The target is a DUF3052 domain-containing protein from Aquimarina.

Target sequence: MEASKIFKKLLVHKANRLLIYNAPDHYEAICHGISFDRQFTNAEKNVYDFIQIFAQKQEELEAVLPQIIPYATYDGLFWICYPKGTGNIKSNINRSTTWEAFSLINYKPVTQVAIDQTWTAMRGRPVDRVGK

Starting nanobody, numbered sequentially along the chain: QVQLQESGGGLVQAGGSLRLSCAASGTISSLYIVGWYRQAPGKERELVAGITSSGATPYADSVKSRFTISRDNAKNTVYLQMNSLKPEDTAVYYCAAMRRGSYGLDYWGQGTQVTVSS

This is the structural model for those sequences.
Amino acid sequence: MEASKIFKKLLVHKANRLLIYNAPDHYEAICHGISFDRQFTNAEKNVYDFIQIFAQKQEELEAVLPQIIPYATYDGLFWICYPKGTGNIKSNINRSTTWEAFSLINYKPVTQVAIDQTWTAMRGRPVDRVGK
Amino acid sequence: QVQLQESGGGLVQAGGSLRLSCAASGTISSLYIVGWYRQAPGKERELVAGITSSGATPYADSVKSRFTISRDNAKNTVYLQMNSLKPEDTAVYYCAAMRRGSYGLDYWGQGTQVTVSS
Repeated sequence: MEASKIFKKLLVHKANRLLIYNAPDHYEAICHGISFDRQFTNAEKNVYDFIQIFAQKQEELEAVLPQIIPYATYDGLFWICYPKGTGNIKSNINRSTTWEAFSLINYKPVTQVAIDQTWTAMRGRPVDRVGK
Repeated sequence: QVQLQESGGGLVQAGGSLRLSCAASGTISSLYIVGWYRQAPGKERELVAGITSSGATPYADSVKSRFTISRDNAKNTVYLQMNSLKPEDTAVYYCAAMRRGSYGLDYWGQGTQVTVSS
């Protein structure tokens, strides 16, 4: 549990307004030193320059993505976090299906980092910021 | 070589209905039509409704319960039934597709205008 290392990988230090959605309890515990929202429904549109979405079911990920996008700043930090295939959590989300989820909102993946032994985080950016 | 052909757009009064169709032709092996996106003047293109490979049917909140997406696999066609149309639904509507193994929506139709008058 190395919160400062994880936050450096996720570029938390660049963020002003954070949404961390559906995080597991052990991850929320390491976030005690930062201010973030867990829900977006009471926020203004276009306010979060850091979004981190945890999901274990592809269908639920895909349903929530179009609901969250209006609250994201353009080309802010946008992370989808999903269970590692080698971990203990049974999930239908993997690297390939996470790429499909980003495509749904017209984003492309740009990097992937390990959070811990259980979770991977993948960053996406708007397609016009990635080229191609 | 892929062509995505949208049809069904037009001018309609508020409260009315339209049905959009998107058909793919050409080199369609591994091609997957994701669904419908729209772009109003001065705004970014947004997802309206999709049918994903996982079987989910995501809708934008603004159209949920009013729009219904469906797919006819035999015709390689995706439909958007738009009911209870509002002036805020006025936009160019695009269908989009990707290939298996692709990193994004590489195929787009030319777009069809939907205009909802008050």

All structures and outcomes described here come from computation, and none has been measured in an experiment.

What happens when Thr52Trp puts a large aromatic side chain into the binder's CDR2?

Result: The variant is less likely to bind, by the model. Thr52 hydrogen-bonds to target Glu62, whereas tryptophan only rests against Glu62 and Leu104. Binder Leu47 and Pro58 also lose touch with target Leu104, and binder Ser53 loses its hydrogen bond to target Glu100, suggesting that the ring disturbs its surroundings. The starting design remains the template, the best design so far, on which each new variant is built.

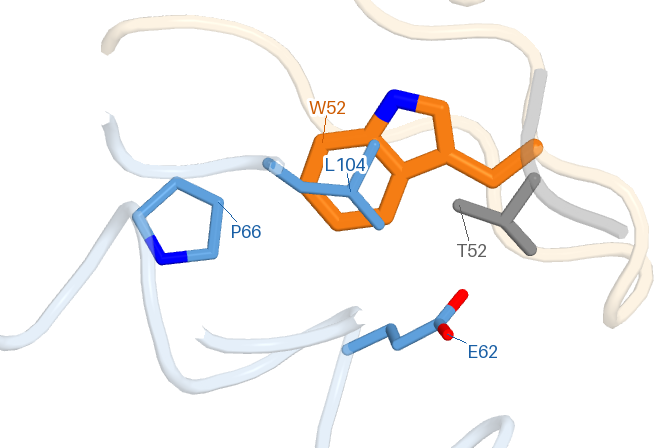
Thr52Trp is shown with the old side chain in gray, the new one in orange, and target Glu62, Pro66 and Leu104 in blue. Each close-up shows one of several predicted models, with close polar atoms joined by dashes; the text goes by what most predictions agree on, which may be fewer bonds.

How does Pro58Tyr, further along CDR2, fare?

Result: It is predicted to be very harmful. The compact proline ring lies against target Leu104, and with tyrosine the binder cannot be placed reliably on the target. A larger side chain may not fit here.

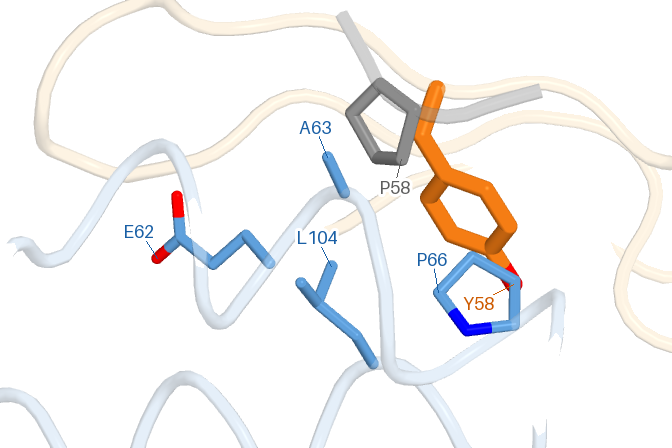
Pro58Tyr is shown near target Glu62, Ala63, Pro66 and Leu104.

What about two CDR2 substitutions together, Ser54Lys/Pro58Leu?

Result: By the model, this variant is far less likely to bind. In the template, Ser54 touches target Gln58 and hydrogen-bonds to Glu62, while Pro58 meets target Leu104. Replacing both leaves no dependable binding arrangement, and their effects cannot be separated here.

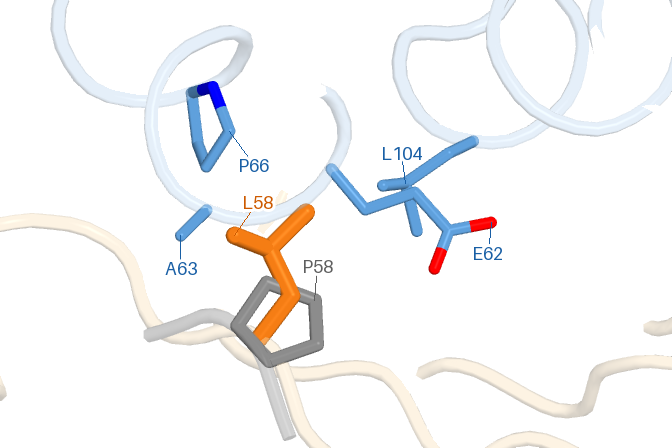
Pro58Leu is shown with the variant laid onto the template's pose, near target Glu62, Pro66 and Leu104.

What follows from changing CDR2 and CDR3 at once with Ser53Asp/Tyr103Gly?

Result: The pair is predicted to be strongly harmful. Binder Ser53 hydrogen-bonds to target Glu100, and binder Tyr103 lies against target Trp99 and Lys108. No trustworthy complex emerges for the variant. Aspartate may repel the glutamate, and glycine has no side chain to cover the tryptophan, so either could be responsible.

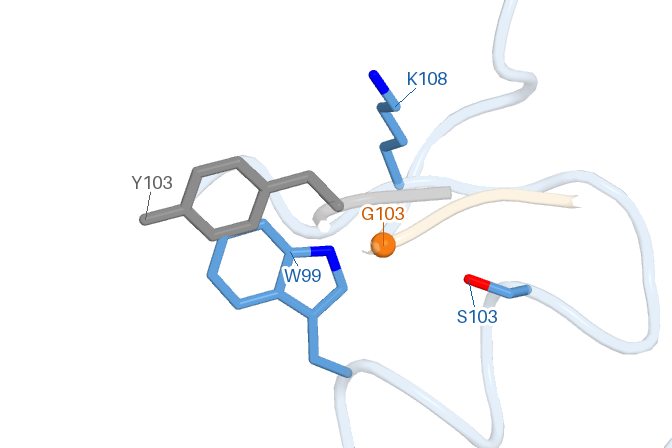
Tyr103Gly is shown beside target Trp99, Ser103 and Lys108.

How does the binder respond to Ser54Gln/Pro58Leu?

Result: Binding becomes much less likely, by the model. The residues that meet target Glu62 and Leu104 are again replaced, and again the binder's position is uncertain. Glutamine is neutral, so lysine's charge cannot explain both pairs. The shared leucine or a longer side chain at position 54 might.

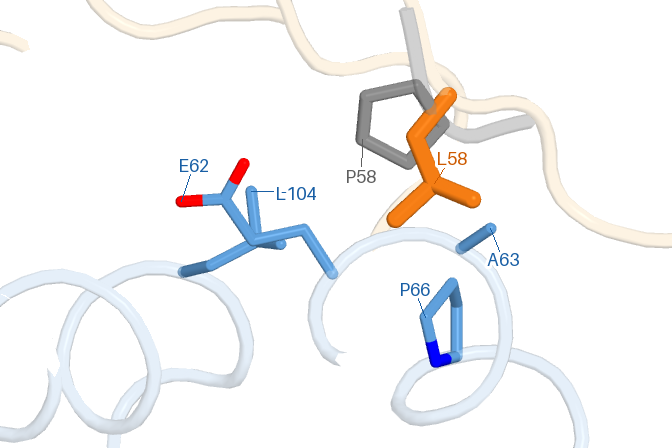
Pro58Leu from this variant is overlaid on the template's pose, beside target Glu62, Pro66 and Leu104.

What does Ile33Leu/Tyr103Ile, in CDR1 and CDR3, do?

Result: This variant is more likely to bind, by the model, and becomes the template. Ile33 has no steady contact, but Leu33 reaches target Leu104, a natural hydrophobic partner. Ile103 keeps the contact with target Trp99 and gives up Lys108. Elsewhere, binder Tyr32 gains a hydrogen bond to target Glu62, and the backbone of binder Arg45 gains one to target Asn106, while Ser53 loses its bond to target Glu100. Better burial of Leu104 is a plausible reason, though neither substitution is tested alone.

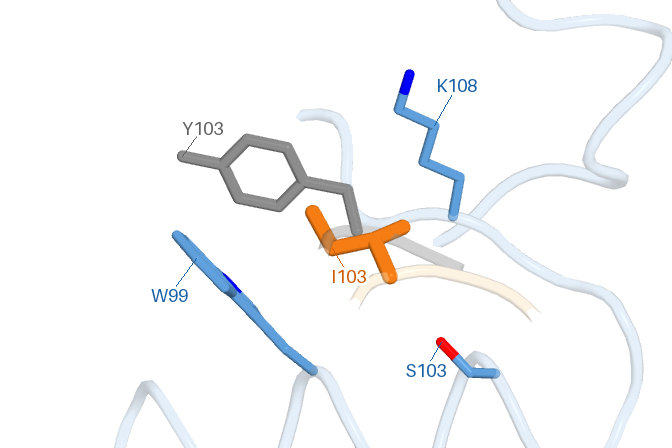
Tyr103Ile is shown with target Trp99, Ser103 and Lys108.

With Leu33 and Ile103 carried forward, what is the effect of Tyr59Met in CDR2?

Result: The substitution is predicted to be harmful. Tyr59 only grazes target Pro66 and Gln67, and Met59 adds a backbone hydrogen bond to Gln67. However, binder Leu47 leaves target Leu104, binder Ser54 leaves target Gln58, and binder Asp61 loses a salt bridge to target Lys45. These losses may outweigh the new bond.

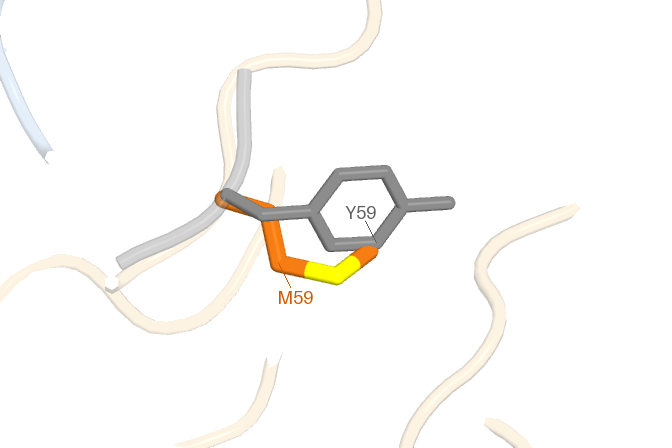
Tyr59Met is shown with no target residue close enough to be drawn.

What if Thr52Val exchanges the threonine's hydroxyl for a methyl group?

Result: The model makes this variant less likely to bind. Valine touches target Glu62 and Leu104 but cannot keep the hydrogen bond to Glu62. The binder shifts, gaining a salt bridge from its Arg100 to target Glu100 while its framework loses hydrogen bonds to target Leu104 and Asn106. Since the two side chains are similar in shape, the hydroxyl probably helps hold the binder in position.

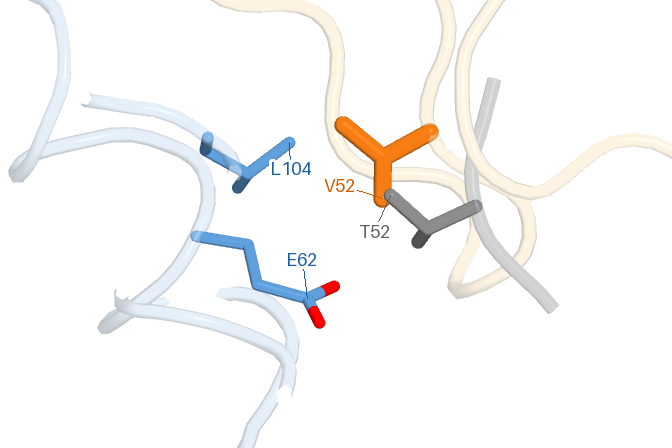
Thr52Val is shown next to target Glu62 and Leu104.

How does a positive charge in CDR1, from Tyr32Arg, play out?

Result: It is predicted to be very harmful. Tyr32 hydrogen-bonds to target Glu62 and also contacts Glu100. Arginine might seem suited to those acids, yet the variant has no reliable placement, so there are no new contacts to explain the outcome.

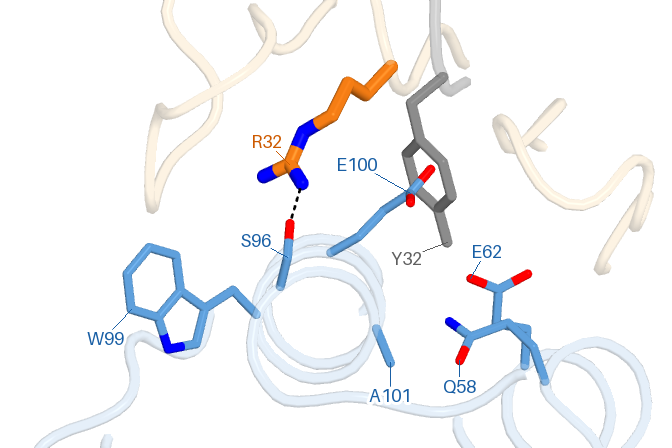
Tyr32Arg is shown among target residues including Glu62, Trp99 and Glu100.

What happens with Thr52Gln, which brings a longer polar side chain?

Result: The variant is far less likely to bind, by the model. Glutamine keeps a hydrogen bond to target Glu62 but lacks threonine's close fit against it. Binder Ser54 also loses its own bond to Glu62 and its contact with target Gln58. Preserving one bond seems insufficient when the neighboring ones are disturbed.

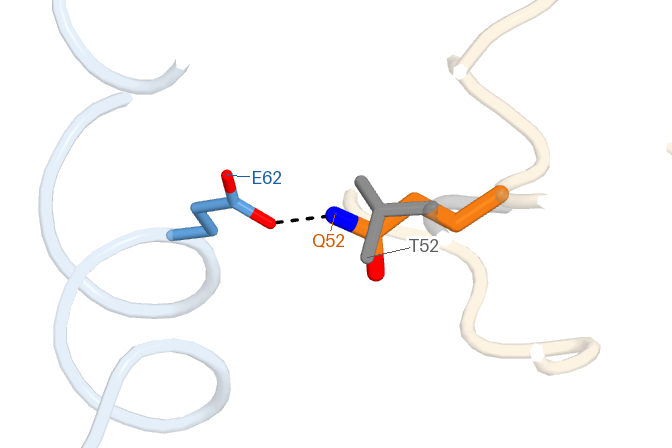
Thr52Gln is shown with target Glu62.

What comes of Tyr32Gly/Pro58Lys, spanning CDR1 and CDR2?

Result: Together they are predicted to be harmful. Gly32 loses tyrosine's bond to target Glu62 and only brushes Glu100. Lys58 still touches target Leu104, leaves Pro66, and hydrogen-bonds to Asn106 and the backbone of Ser103. The binder sits differently, so these bonds are not simple additions to the old interface, and neither substitution can be blamed alone.

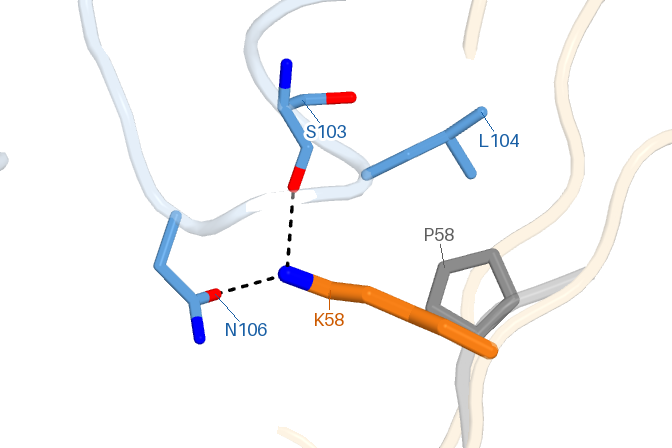
Pro58Lys is shown with the old binder laid onto the new pose, near target Ser103, Leu104 and Asn106.

And if two tyrosines are replaced through Tyr32Asn/Tyr59Gly?

Result: By the model, binding is much less likely. The variant removes one ring beside target Glu62 and Glu100 and another at the edge of Pro66 and Gln67, and it yields no credible complex. Glycine might loosen the end of CDR2, but the cause is unresolved.

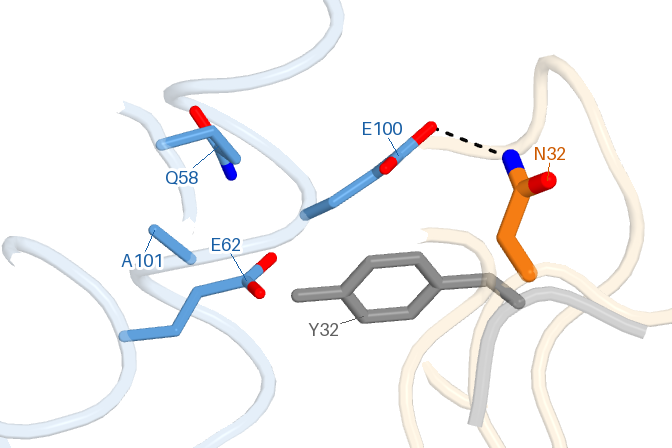
Tyr32Asn is shown near target Gln58, Glu62, Glu100 and Ala101.

What does Leu33Arg do in CDR1?

Result: This substitution is predicted to be highly harmful. Leu33 rests against target Leu104, while the arginine variant cannot be positioned with any certainty. Burying a charge against a hydrophobic side chain is probably costly, even with glutamates nearby.

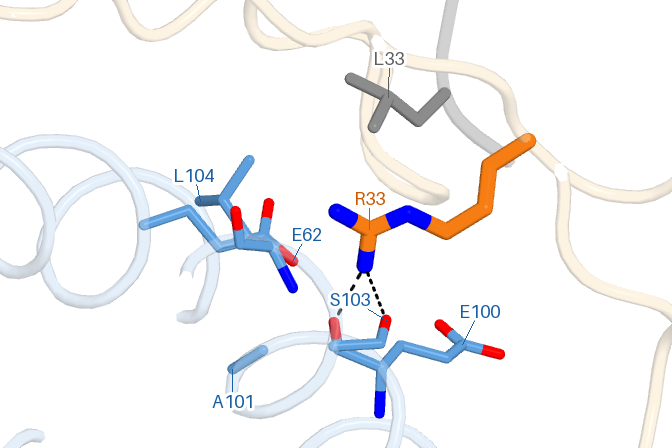
Leu33Arg is shown with target residues including Glu62, Glu100 and Leu104.

How does the CDR2 pair Thr52Lys/Ala56His compare with the template?

Result: It is predicted to be harmless, with no clear gain, and is not carried forward. Lys52 replaces the hydrogen bond to target Glu62 with a salt bridge, and His56 touches target Glu59 as alanine does. Contacts elsewhere are both gained and lost. In this pairing, a positive charge appears to be another workable way to meet Glu62.

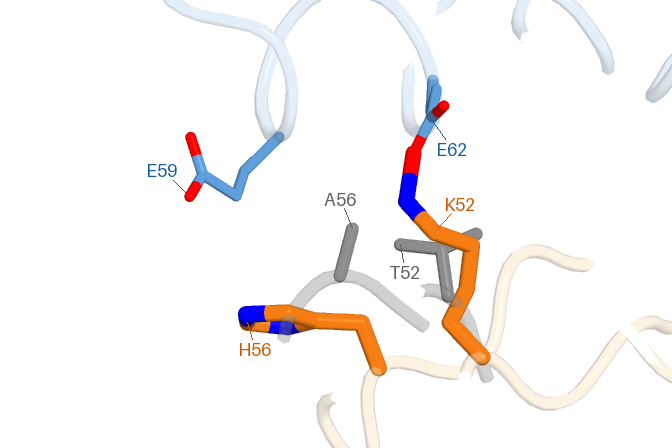
Thr52Lys/Ala56His is shown beside target Glu59 and Glu62.

What is the effect of Arg99Lys/Arg100Lys, which keeps the charge of CDR3?

Result: The pair is predicted to be helpful and joins the template. Arg99 has no steady target contact and Arg100 only skims target Glu100, while neither lysine makes a lasting contact. Elsewhere, binder Leu33, Tyr37 and Glu44 gain contacts with target Ser103, Leu104 and Tyr74, respectively. Binder Tyr32 lets go of target Glu62, and binder Arg45 loses its bond to target Asn106. The benefit is presumably indirect, since the lysines' own contacts do not explain it.

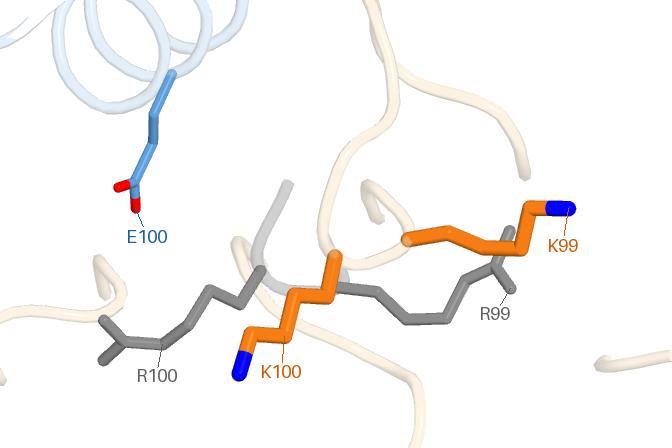
Arg99Lys/Arg100Lys is shown with target Glu100.

On this template, what does Tyr32Gly do by itself?

Result: The variant is more likely to bind, by the model, and becomes the template. Tyr32 now contacts only target Glu100, which glycine scarcely reaches, and no other contacts change. The ring may be dispensable once its bond to target Glu62 is gone, although the contacts do not show why removing it helps. The same substitution was part of a harmful pair earlier, so a combination says little about its individual members.

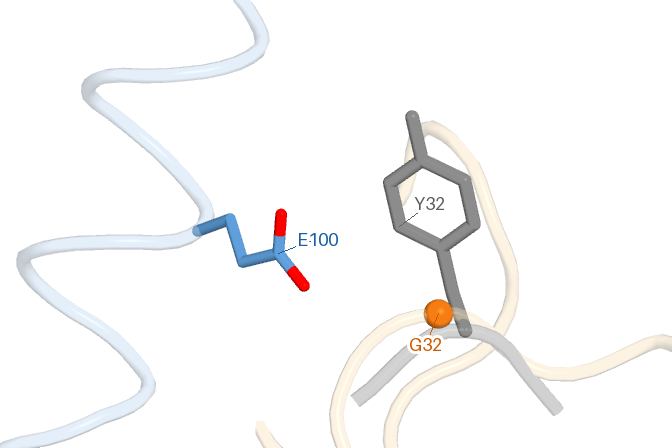
Tyr32Gly is shown near target Glu100.

What happens when Ser53Asp/Ile103Trp alters CDR2 and CDR3?

Result: The model finds this variant far less likely to bind. In this template, Ser53 hydrogen-bonds to target Glu100 through both backbone and side chain, and aspartate keeps only the backbone bond. Trp103 stays against target Trp99 but trades Pro109 for Lys108. Binder Tyr37 and Met98 also lose their hold on target Ser103. Both variants containing Asp53 fare badly, which fits repulsion by Glu100, though neither isolates it.

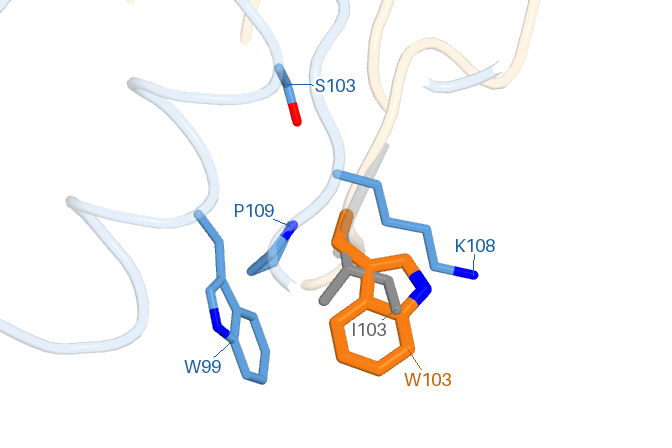
Ile103Trp is shown with target Trp99, Ser103, Lys108 and Pro109.

What does Pro58Leu do without a partner substitution?

Result: It is predicted to be very harmful. Pro58 sits against target Leu104, and leucine leaves the binder without a dependable placement. This substitution could therefore account for the earlier pairs that contain it. Hydrophobicity alone seems inadequate here, and proline's compact shape or rigid backbone may be what matters.

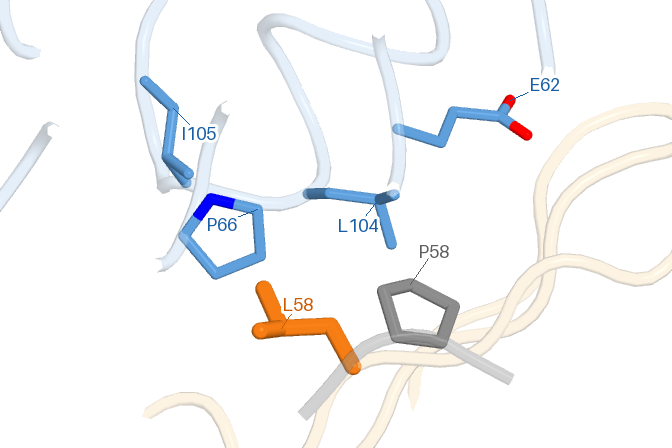
Pro58Leu is shown near target Glu62, Pro66, Leu104 and Ile105.

The best design overall carries Tyr32Gly/Ile33Leu/Arg99Lys/Arg100Lys/Tyr103Ile. By the model, it is far more likely to bind than the starting nanobody, and its interface is predicted with confidence.

Final sequence: QVQLQESGGGLVQAGGSLRLSCAASGTISSLGLVGWYRQAPGKERELVAGITSSGATPYADSVKSRFTISRDNAKNTVYLQMNSLKPEDTAVYYCAAMKKGSIGLDYWGQGTQVTVSS

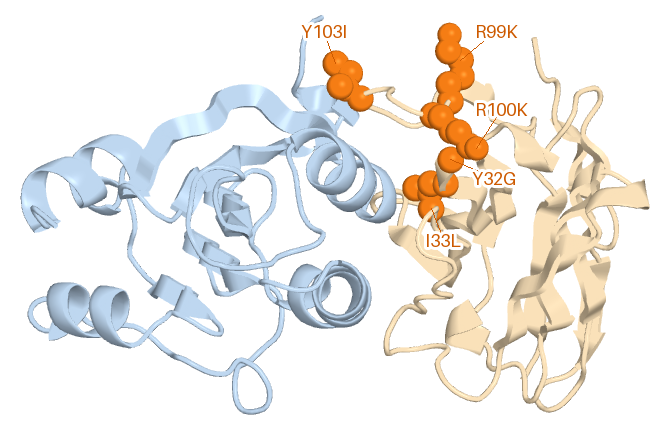
The whole final complex is shown with the target in pale blue, the binder in pale orange, and the side chains that differ from the start as orange spheres.

The predictions favor a binder that surrounds target Leu104 with hydrophobic side chains: Leu33, Pro58, and the framework residues Tyr37 and Leu47. Tyr37 also hydrogen-bonds to the target backbone at Ser103 and Leu104. CDR3 extends this surface, with Ile103 against target Trp99 and Pro109, and Met98 and Leu105 against target Ser103.

For the target's acidic residues, the predictions favor small hydroxyl side chains in CDR2, with Thr52 and Ser54 bonding to target Glu62 and Ser53 to target Glu100. Lysine at binder position 52 is tolerated alongside His56. Lysines at binder positions 99 and 100 are preferred, as is glycine at 32 once they are present, although these make little direct contact.

On the binder, the predictions argue against replacing Pro58, putting arginine at 32 or 33, or using tryptophan, valine or glutamine at 52. Less certainly, they also disfavor aspartate at 53, where it faces target Glu100.